The starting design is an antibody Fv directed at a PIN domain nuclease, part of a toxin-antitoxin system in Granulicella.

Target sequence: MKLLLDSNVLYWSVFDREKLTAKVRELLEADQNELFVSRASLWELSAKASRGGLAMPDSSIRFLLGRVEEIGITTLPIEMSYILKSETLPYHHSDPFDRLIVAQALEEGLTILTSDSDIPRYDAPVIWR

Starting design: VH: QVQLVQSGAEVKKPGSSVKVSCKASGYNAKIRGIHWVRQAPGQGLEWMGVIYASYGMTDYNQRFKGRVTITADESTSTAYMELSSLRSEDTAVYYCARYSRRSLPFAYWGQGTLVTVSS VL: DIVMTQTPLSLSVTPGQPASISCRSSRSLQFSETTNFLHWYLQKPGQSPQLLIYKASNRDIGVPDRFSGSGSGTDFTLKISRVEAEDVGVYYCSQNYTSRRTFGQGTKLEIK

Co-folded model of the target and the binder:
């Protein structure tokens, strides 16, 4: 499967795996699955860390980036097509980062790993339990 | 399933440089965060540094003060550690090590490369 | 740097008897209620190090049940409930709480 981690799932996969469901942990550990994270999610986490709103070594995503590579998670660039696609999504009260992740998943054929209650309202496939 | 295979032992003179290779093979063999750790005879383990090739990002132990350079060639799945201005106290076994996909720290180790520095 | 201090530096144990190794860090390694970035390795004679325990208390695959890890914050313990001949080697604690990894000095385990 091609799996896109949202920002919370990425954070927990590195710093607090006990907050993941058993299903998500299995999917992350299975060698046949391709793991992805959006650079939009990395930007969101960087902004939170730099203002002190998220516990992270040295208040920087630099430590997180090392873990991302070591786990084998591929970072995906933000393409203009994702931005344009996100403009056409229904408004289910998701933030712009969530809307971009949904657009990216639809464009790239990815399944989103997320605990968010609003993301499942879109057409992109979602897994949590 | 990942194997890390290092280059063979080397004997070097003081003041010279050494370059040790570490080739990743097997399932999930891409170079993905290769650490270097050394062990002087009868001594403990000392972390030297890491390369994250996807980002072009390196971190080094400041005790080496720019004498260590870690590089990677993704096309050959090979990382390199170069130590310059060698001294007799640099005589050690040099290991490469890598995390597993489960983020298990140093789950995979190379076999070690003995570097002997003698006049 | 985070300094890792092991005690004792050497153990001599009768087979079948327990062993205990302490590791103390100069800073807390506790990231969350359940996560401590402290790990234990065994280096058997003539071999590369091998992972035993990750995140203070989790055994790696294939590690016997007689090995257990405990502790949090700055104080951690590795216990072997019944030492066997194959347990001979040097035990290291290590932290990856920061980018710069450090190891304890090592504890050499020998059989009496």
């Amino acid at each position: 499967m091609k799996l896109l981690l949202d920002s919370n799932v990425l954070y927990w996969s590195v710093f607090d795996r006990e907050k993941l469901t058993a299903k998500v942990r299995e999917l992350l550990e299975a060698d046949q699955n391709e793991l992805f994270v959006s650079r939009a999610s990395l930007w969101e986490l960087s902004a939170k860390a730099s203002r002190g709103g998220l516990a992270m070594p040295d208040s920087s995503i630099r430590f997180l980036l090392g873990r991302v590579e070591e786990i084998g998670i591929t970072t995906l660039p933000i393409e203009m097509s994702y931005i344009l696609k996100s403009e056409t999504l229904p408004y289910h009260h998701s933030d712009p980062f969530d809307r971009l992740i949904v657009a990216q998943a639809l464009e790239e054929g990815l399944t989103i790993l997320t605990s968010d209650s609003d993301i499942p309202r879109y057409d992109a496939p979602v897994i949590w339990r | 399933q990942v194997q890390l295979v290092q280059s063979g032992a080397e004997v070097k003179k003081p003041g010279s440089s050494v370059k040790v290779s570490c080739k990743a093979s097997g399932y999930n063999a891409k170079i993905r965060g290769i650490h270097w750790v050394r062990q002087a005879p009868g001594q403990g383990l000392e972390w030297m540094g890491v390369i994250y090739a996807s980002y072009g990002m390196t971190d080094y132990n400041q005790r080496f003060k720019g004498r260590v350079t870690i590089t990677a060639d993704e096309s050959t799945s090979t990382a390199y550690m170069e130590l310059s201005s060698l001294r007799s106290e640099d005589t050690a076994v040099y290991y490469c090590a890598r995390y597993s996909r489960r983020s298990l720290p140093f789950a995979y180790w190379g076999q070690g490369t003995l570097v002997t520095v003698s006049s | 740097d985070i300094v890792m201090t092991q005690t004792p530096l050497s153990l001599s144990v009768t087979p079948g008897q327990p062993a205990s190794i302490s590791c103390r860090s100069s800073r807390s390694l506790q990231f969350s209620e359940t996560t401590n970035f402290l790990h234990w390795y065994l280096q058997k004679p003539g071999q590369s190090p091998q992972l035993l325990i990750y995140k203070a208390s989790n055994r790696d695959i294939g590690v016997p049940d007689r090995f257990s890890g405990s502790g949090s914050g700055t104080d951690f313990t590795l216990k072997i409930s019944r030492v066997e001949a194959e347990d001979v080697g040097v035990y290291y604690c290590s932290q990856n709480y920061t980018s710069r990894r450090t190891f304890g000095q090592g504890t050499k385990l020998e059989i009496k």

Binder residues carry H: (heavy chain) or L: (light chain), and unprefixed residues belong to the target. Numbering is sequential along each chain. All structures and outcomes here are computed, and none is measured.

The heavy-chain loops gather around a target helix bearing Arg67, Glu69 and Glu70, while CDR-H3 also reaches Leu28 and Glu29. CDR-L1 covers a hydrophobic patch around Phe15. Each mutant is compared with the template, the best design so far.

## Mutant 1

The substitution is L:asparagine 96 to aspartate, in CDR-L3, where the asparagine only grazes Phe63. The mutant scores above the starting design and becomes the template. L:Asp96 forms a salt bridge with Arg67 and hydrogen-bonds to it through its own backbone. The nearly unchanged shape suggests that the added charge is what helps.

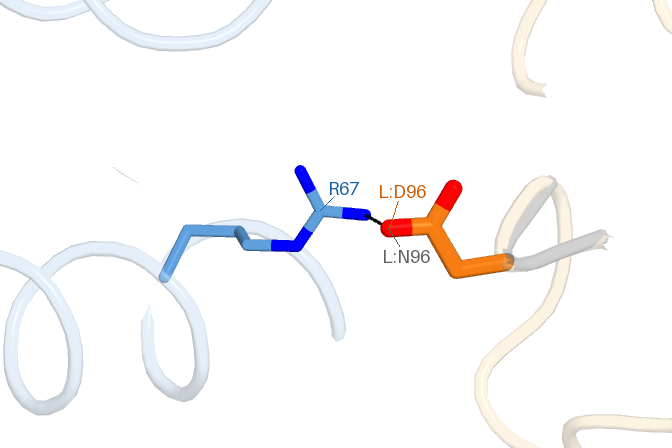
L:Asn96 to aspartate beside Arg67, with the old side chain gray, the new one orange and the target blue. These views use one predicted model apiece and draw its polar contacts as dashes; the text goes by what most predictions agree on, which may be fewer bonds.

## Mutant 2

H:tyrosine 55 to isoleucine accompanies H:arginine 101 to lysine. The tyrosine hydrogen-bonds to the Leu65 backbone and lies against Leu65, Glu69 and Thr75. The arginine bonds to the backbones of Leu28, Ala30 and Asn33.

This is a poorer predicted binder. Isoleucine retains only Leu65 packing, and lysine makes glancing contacts. The lost hydrogen bonds at either site could be responsible.

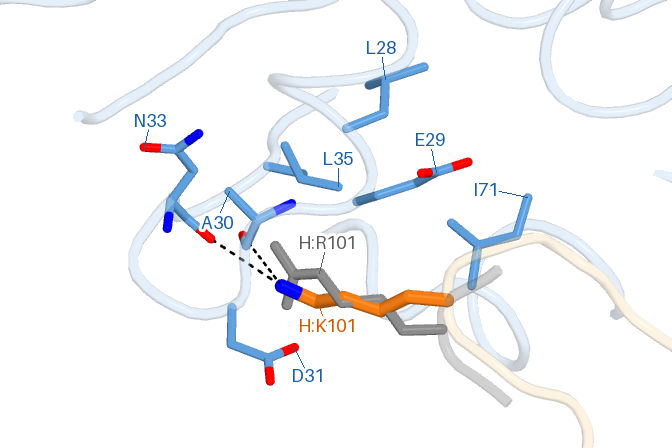
H:Arg101 to lysine, near Leu28, Ala30 and Asn33.

## Mutant 3

H:serine 54 to tryptophan is paired with H:tyrosine 99 to phenylalanine. The serine holds Glu69 through both backbone and side chain, and the tyrosine rests on Arg67 and Glu70.

The pair scores below the template. Phenylalanine preserves the packing, while tryptophan spreads onto Ile73 and Thr74 but gives up the side-chain bond to Glu69. Extra bulk may not repay the missing hydroxyls.

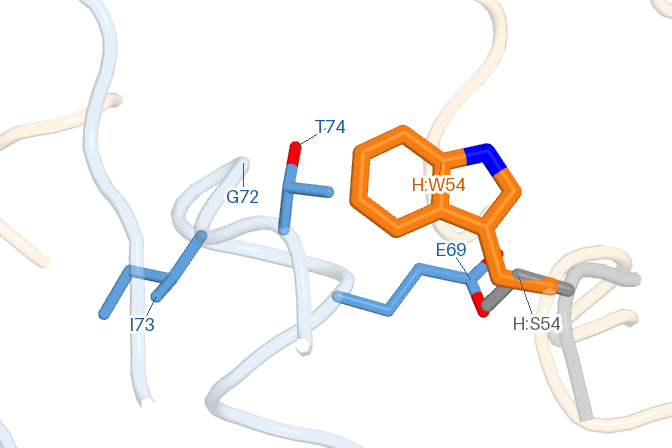
H:Ser54 to tryptophan, with Glu69, Ile73 and Thr74.

## Mutant 4

Here H:glycine 33 to alanine joins H:alanine 53 to serine. Both original residues hydrogen-bond to Glu69 through their backbones.

The result is a better predicted binder, and both substitutions enter the template. H:Ala33 trades its hydrogen bond for packing against Glu69 and Glu70, H:Ser53 keeps the backbone bond, and H:Arg32 gains a salt bridge to Glu69. The loops probably fit the helix more snugly.

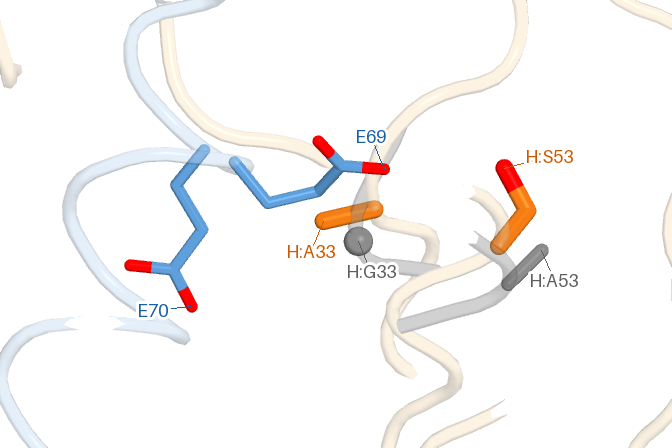
H:Gly33 to alanine and H:Ala53 to serine, at Glu69 and Glu70.

## Mutant 5

L:tyrosine 97 to phenylalanine alters a ring that just brushes Pro57 and Phe63. The mutant scores level with the template, which is retained. Contacts remain faint, so the hydroxyl appears dispensable.

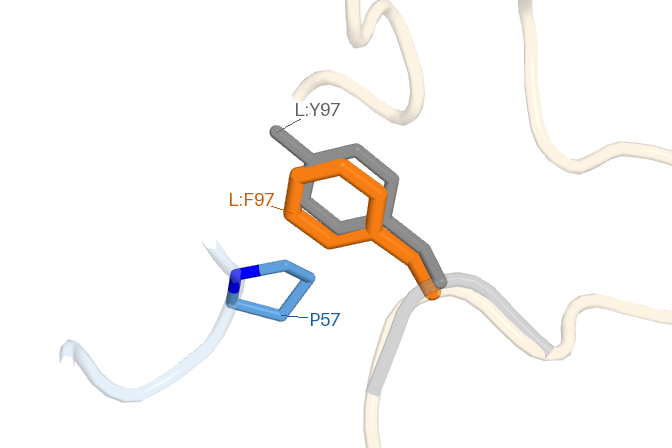
L:Tyr97 to phenylalanine, near Pro57.

## Mutant 6

L:aspartate 96 to asparagine neutralizes the residue paired with Arg67. This mutant scores below the template. The backbone hydrogen bond survives without the salt bridge, supporting the inference that charge matters here.

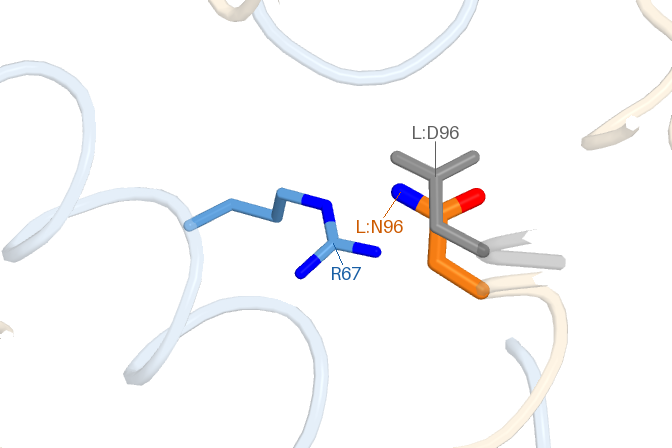
L:Asp96 to asparagine, beside Arg67.

## Mutant 7

H:histidine 35 to arginine comes with H:threonine 58 to glutamine. The histidine hydrogen-bonds to Glu70, and the threonine backbone to Arg62.

The combination is a far poorer predicted binder. H:Arg35 forms a salt bridge with Glu70 but brings positive charge close to Arg67. H:Gln58 makes no lasting contact, and salt bridges elsewhere to Glu69 and Arg62 disappear. Repulsion and crowding are plausible causes, though neither substitution is tested alone.

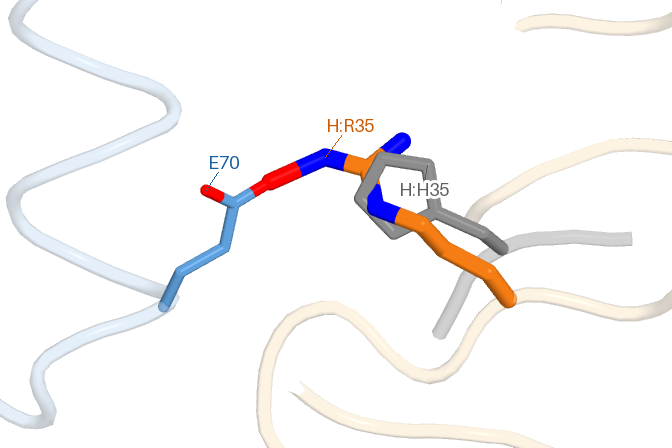
H:His35 to arginine, at Glu70.

## Mutant 8

H:arginine 102 to tyrosine replaces a CDR-H3 residue that forms a salt bridge with Glu29. The mutant scores below the template. Tyrosine still lies against Glu29 and bonds to its backbone, but the charge pairing is gone and several contacts with Glu69 lapse. A neutral ring seems less suited to this acidic site.

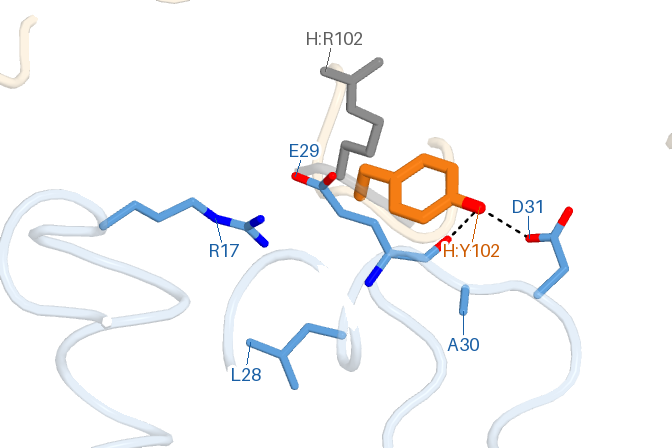
H:Arg102 to tyrosine, with Glu29 and its neighbors.

## Mutant 9

H:serine 53 to methionine is combined with L:serine 99 to arginine. The serines bond through their backbones to Glu69 and Asp58, respectively.

Predicted binding is essentially unchanged, and the template stays. L:Arg99 gains a salt bridge to Asp58 but approaches the like-charged Arg62, while H:Met53 scarcely reaches Glu69. Gains and losses may cancel.

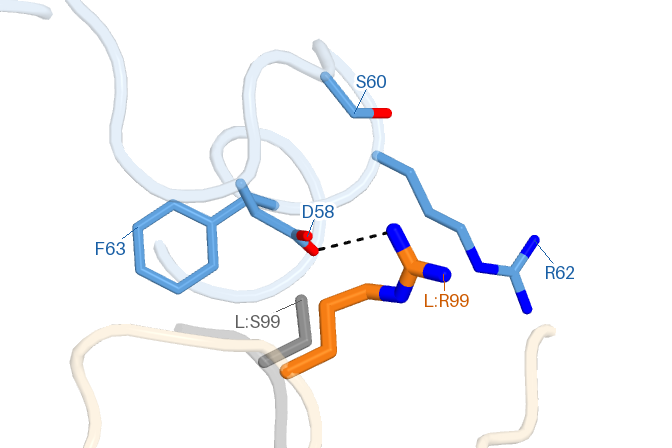
L:Ser99 to arginine, among Asp58, Arg62 and Phe63.

## Mutant 10

The substitutions are H:asparagine 28 to phenylalanine, H:serine 54 to arginine and H:tyrosine 55 to threonine. The asparagine skims Asp31, the serine bonds to Glu69, and the tyrosine spans Leu65, Glu69 and Thr75.

Together they give a poorer predicted binder. H:Phe28 settles against Asp31 and Gln32, but H:Arg54 bonds to Thr74 instead of Glu69, and H:Thr55 makes little contact. A looser hold on Glu69 is the likely cost.

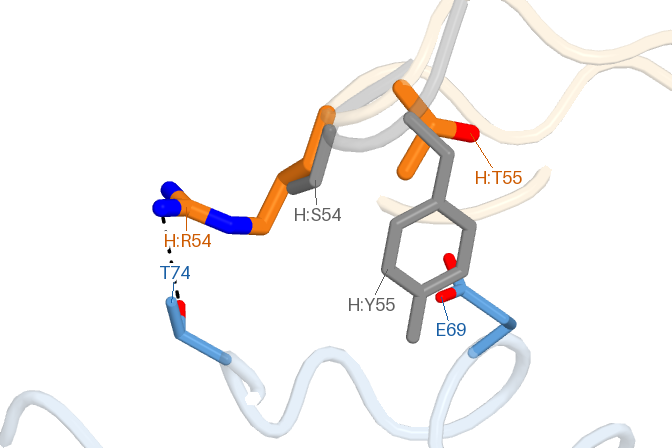
H:Tyr55 to threonine and H:Ser54 to arginine near Glu69 and Thr74, with the old binder overlaid on the new pose.

## Mutant 11

This mutant carries H:alanine 33 to glycine, L:aspartate 96 to asparagine and L:tyrosine 97 to phenylalanine. The original residues pack against Glu69 and Glu70, pair with Arg67, and graze Pro57 and Phe63, respectively.

It scores far below the template. Glycine regains its backbone bond to Glu69, but the alanine packing and the salt bridges from H:Arg32 and L:Asp96 vanish. Losses on both chains probably add up.

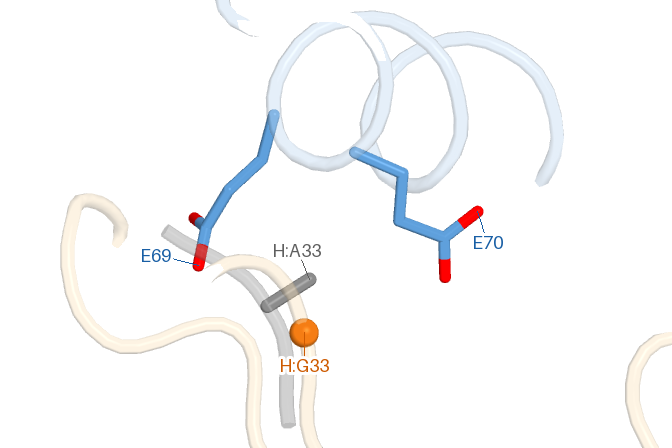
H:Ala33 to glycine, at Glu69 and Glu70.

## Mutant 12

L:aspartate 96 to glutamate lengthens the partner of Arg67 by one methylene group. The mutant is a poorer predicted binder. The salt bridge persists, but the backbone bond is lost, along with some heavy-chain contacts to Glu69 and Glu70. Length evidently matters as well as charge.

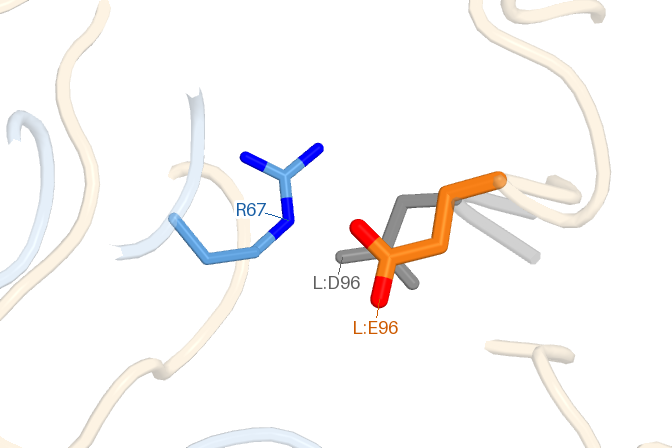
L:Asp96 to glutamate, beside Arg67.

## Mutant 13

L:aspartate 96 to asparagine and L:tyrosine 97 to phenylalanine again alter the residues facing Arg67 and Pro57, this time with H:Ala33 retained.

The mutant scores below the template. Asparagine touches Arg67 without a salt bridge, as in mutant 6. Mutant 11 differs only by H:Gly33 and falls further, suggesting that alanine helps in this background.

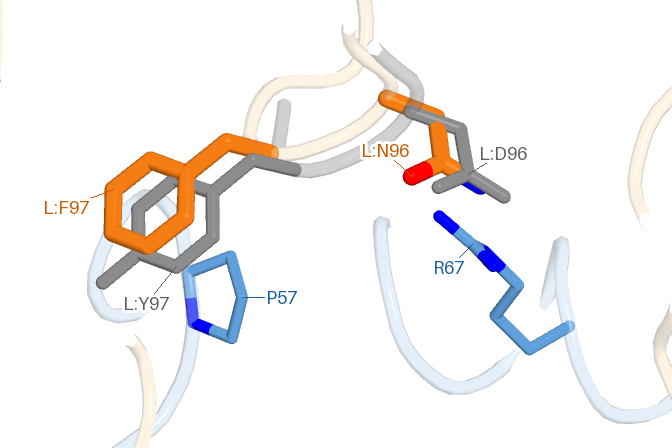
L:Asp96 to asparagine and L:Tyr97 to phenylalanine, with Arg67 and Pro57.

## Mutant 14

H:methionine 57 to leucine, H:proline 105 to threonine and L:threonine 35 to asparagine are made together. The methionine leans on Arg62, the proline has no persistent target contact, and the threonine hydrogen-bonds to Asp16.

This better predicted binder becomes the template, with all three substitutions. L:Asn35 bonds to the Phe15 backbone, contacts with Arg62 fade, and H:Thr105 stays clear of the target. Elsewhere, H:His35, H:Tyr99 and H:Arg101 gain contacts with the helix. Removing proline may let CDR-H3 settle, but no single substitution can be credited.

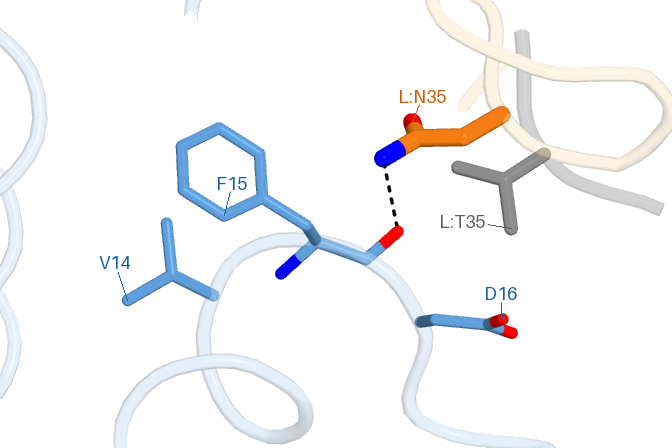
L:Thr35 to asparagine, near Val14, Phe15 and Asp16.

## Mutant 15

H:arginine 101 to histidine joins H:leucine 104 to glycine and L:threonine 34 to phenylalanine. The arginine bonds to the backbones of Ala30, Asn33 and Ile71, the leucine covers Arg67 and Ile71, and the threonine touches Glu18.

The mutant scores below the template. Histidine packs locally without those hydrogen bonds, and the other new residues make only marginal contact. The shorter CDR-H3 side chains probably leave this surface poorly engaged.

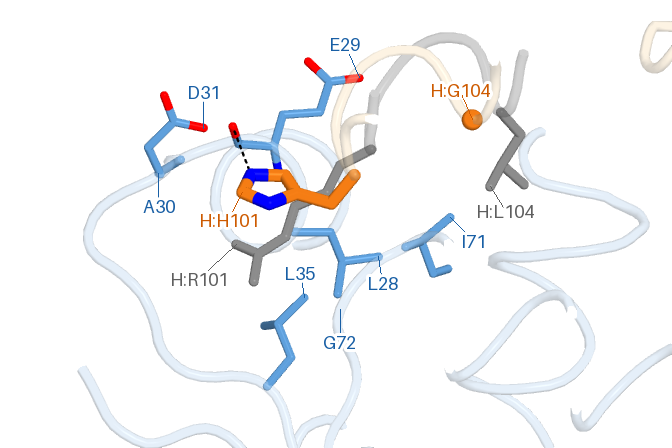
H:Arg101 to histidine and H:Leu104 to glycine, near Glu29, Ala30 and Ile71.

## Mutant 16

The substitutions are H:arginine 32 to tyrosine, H:alanine 33 to glycine and L:asparagine 35 to threonine. The arginine engages Glu69 and Gly72, the alanine Glu69 and Glu70, and the asparagine the Phe15 backbone.

The score is about equal to the template's, so none is adopted. Threonine keeps the Phe15 bond, but H:Tyr32 and H:Gly33 hardly meet the helix. New contacts elsewhere, including H:Lys30 with Thr74, may compensate, though the contacts do not fully explain the result.

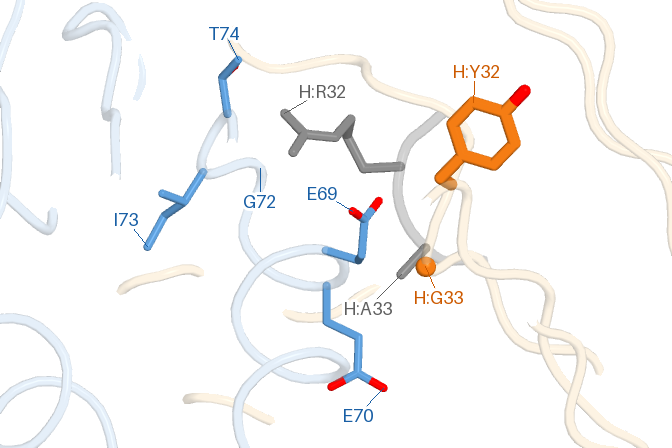
H:Arg32 to tyrosine and H:Ala33 to glycine, by Glu69, Glu70 and Gly72.

## Mutant 17

H:alanine 33 to tyrosine, H:histidine 35 to tyrosine and L:phenylalanine 31 to tryptophan enlarge residues facing Glu69, Glu70 and the Phe15 patch.

The outcome is a poorer predicted binder. The new rings keep the same partners, and H:Tyr35 adds a bond to Arg67. However, H:Ser53 and H:Ser54 lose their backbone bonds to Glu69, suggesting that the added bulk displaces CDR-H2.

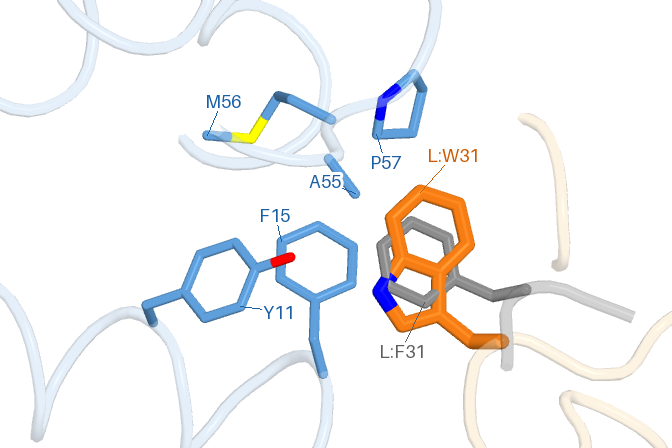
L:Phe31 to tryptophan, with Phe15, Ala55, Met56 and Pro57.

## What the target favors

The best design is mutant 14, which scores far above the start and has a confidently predicted interface. It carries H:Ala33, H:Ser53, H:Leu57, H:Thr105, L:Asn35 and L:Asp96.

Final design: VH: QVQLVQSGAEVKKPGSSVKVSCKASGYNAKIRAIHWVRQAPGQGLEWMGVIYSSYGLTDYNQRFKGRVTITADESTSTAYMELSSLRSEDTAVYYCARYSRRSLTFAYWGQGTLVTVSS VL: DIVMTQTPLSLSVTPGQPASISCRSSRSLQFSETNNFLHWYLQKPGQSPQLLIYKASNRDIGVPDRFSGSGSGTDFTLKISRVEAEDVGVYYCSQDYTSRRTFGQGTKLEIK

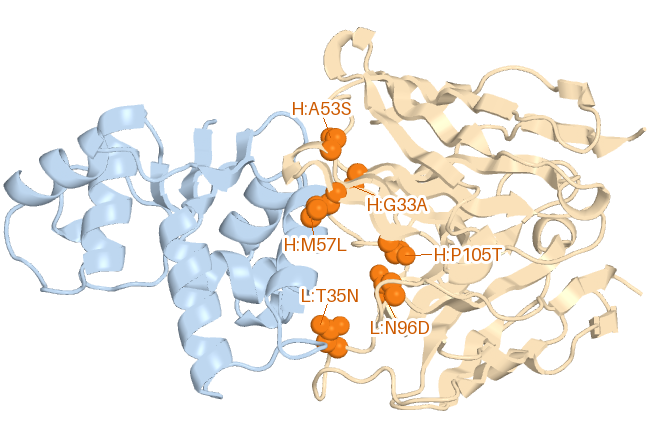
The final complex, with the target pale blue, the binder pale orange and side chains that differ from the start as orange spheres.

The predictions favor a close fit to the charged helix. The clearest preference is a short acid, L:Asp96, opposite Arg67, where asparagine and glutamate both fall short. Around Glu69 and Glu70, favored designs keep small residues at H:33 and H:54, with H:His35, H:Tyr52 and H:Tyr55 supplying hydrogen bonds and packing. Much of that evidence comes from combined substitutions, and H:Ala33 is not essential in every background.

In CDR-H3, the predictions favor H:Arg102 against Glu29 and appear to favor H:Arg101, whose long side chain reaches target backbone carbonyls. H:Leu104 covers Ile71, and the aromatic L:Phe31 and L:Phe37 cover the Phe15 patch.

The changes to avoid, on these predictions, are bulky residues crowding Glu69 and Glu70, added positive charge beside Arg67, and replacements that sacrifice hydrogen bonds to the target backbone. A new salt bridge or a larger ring is no guarantee of better predicted binding if neighboring contacts are lost.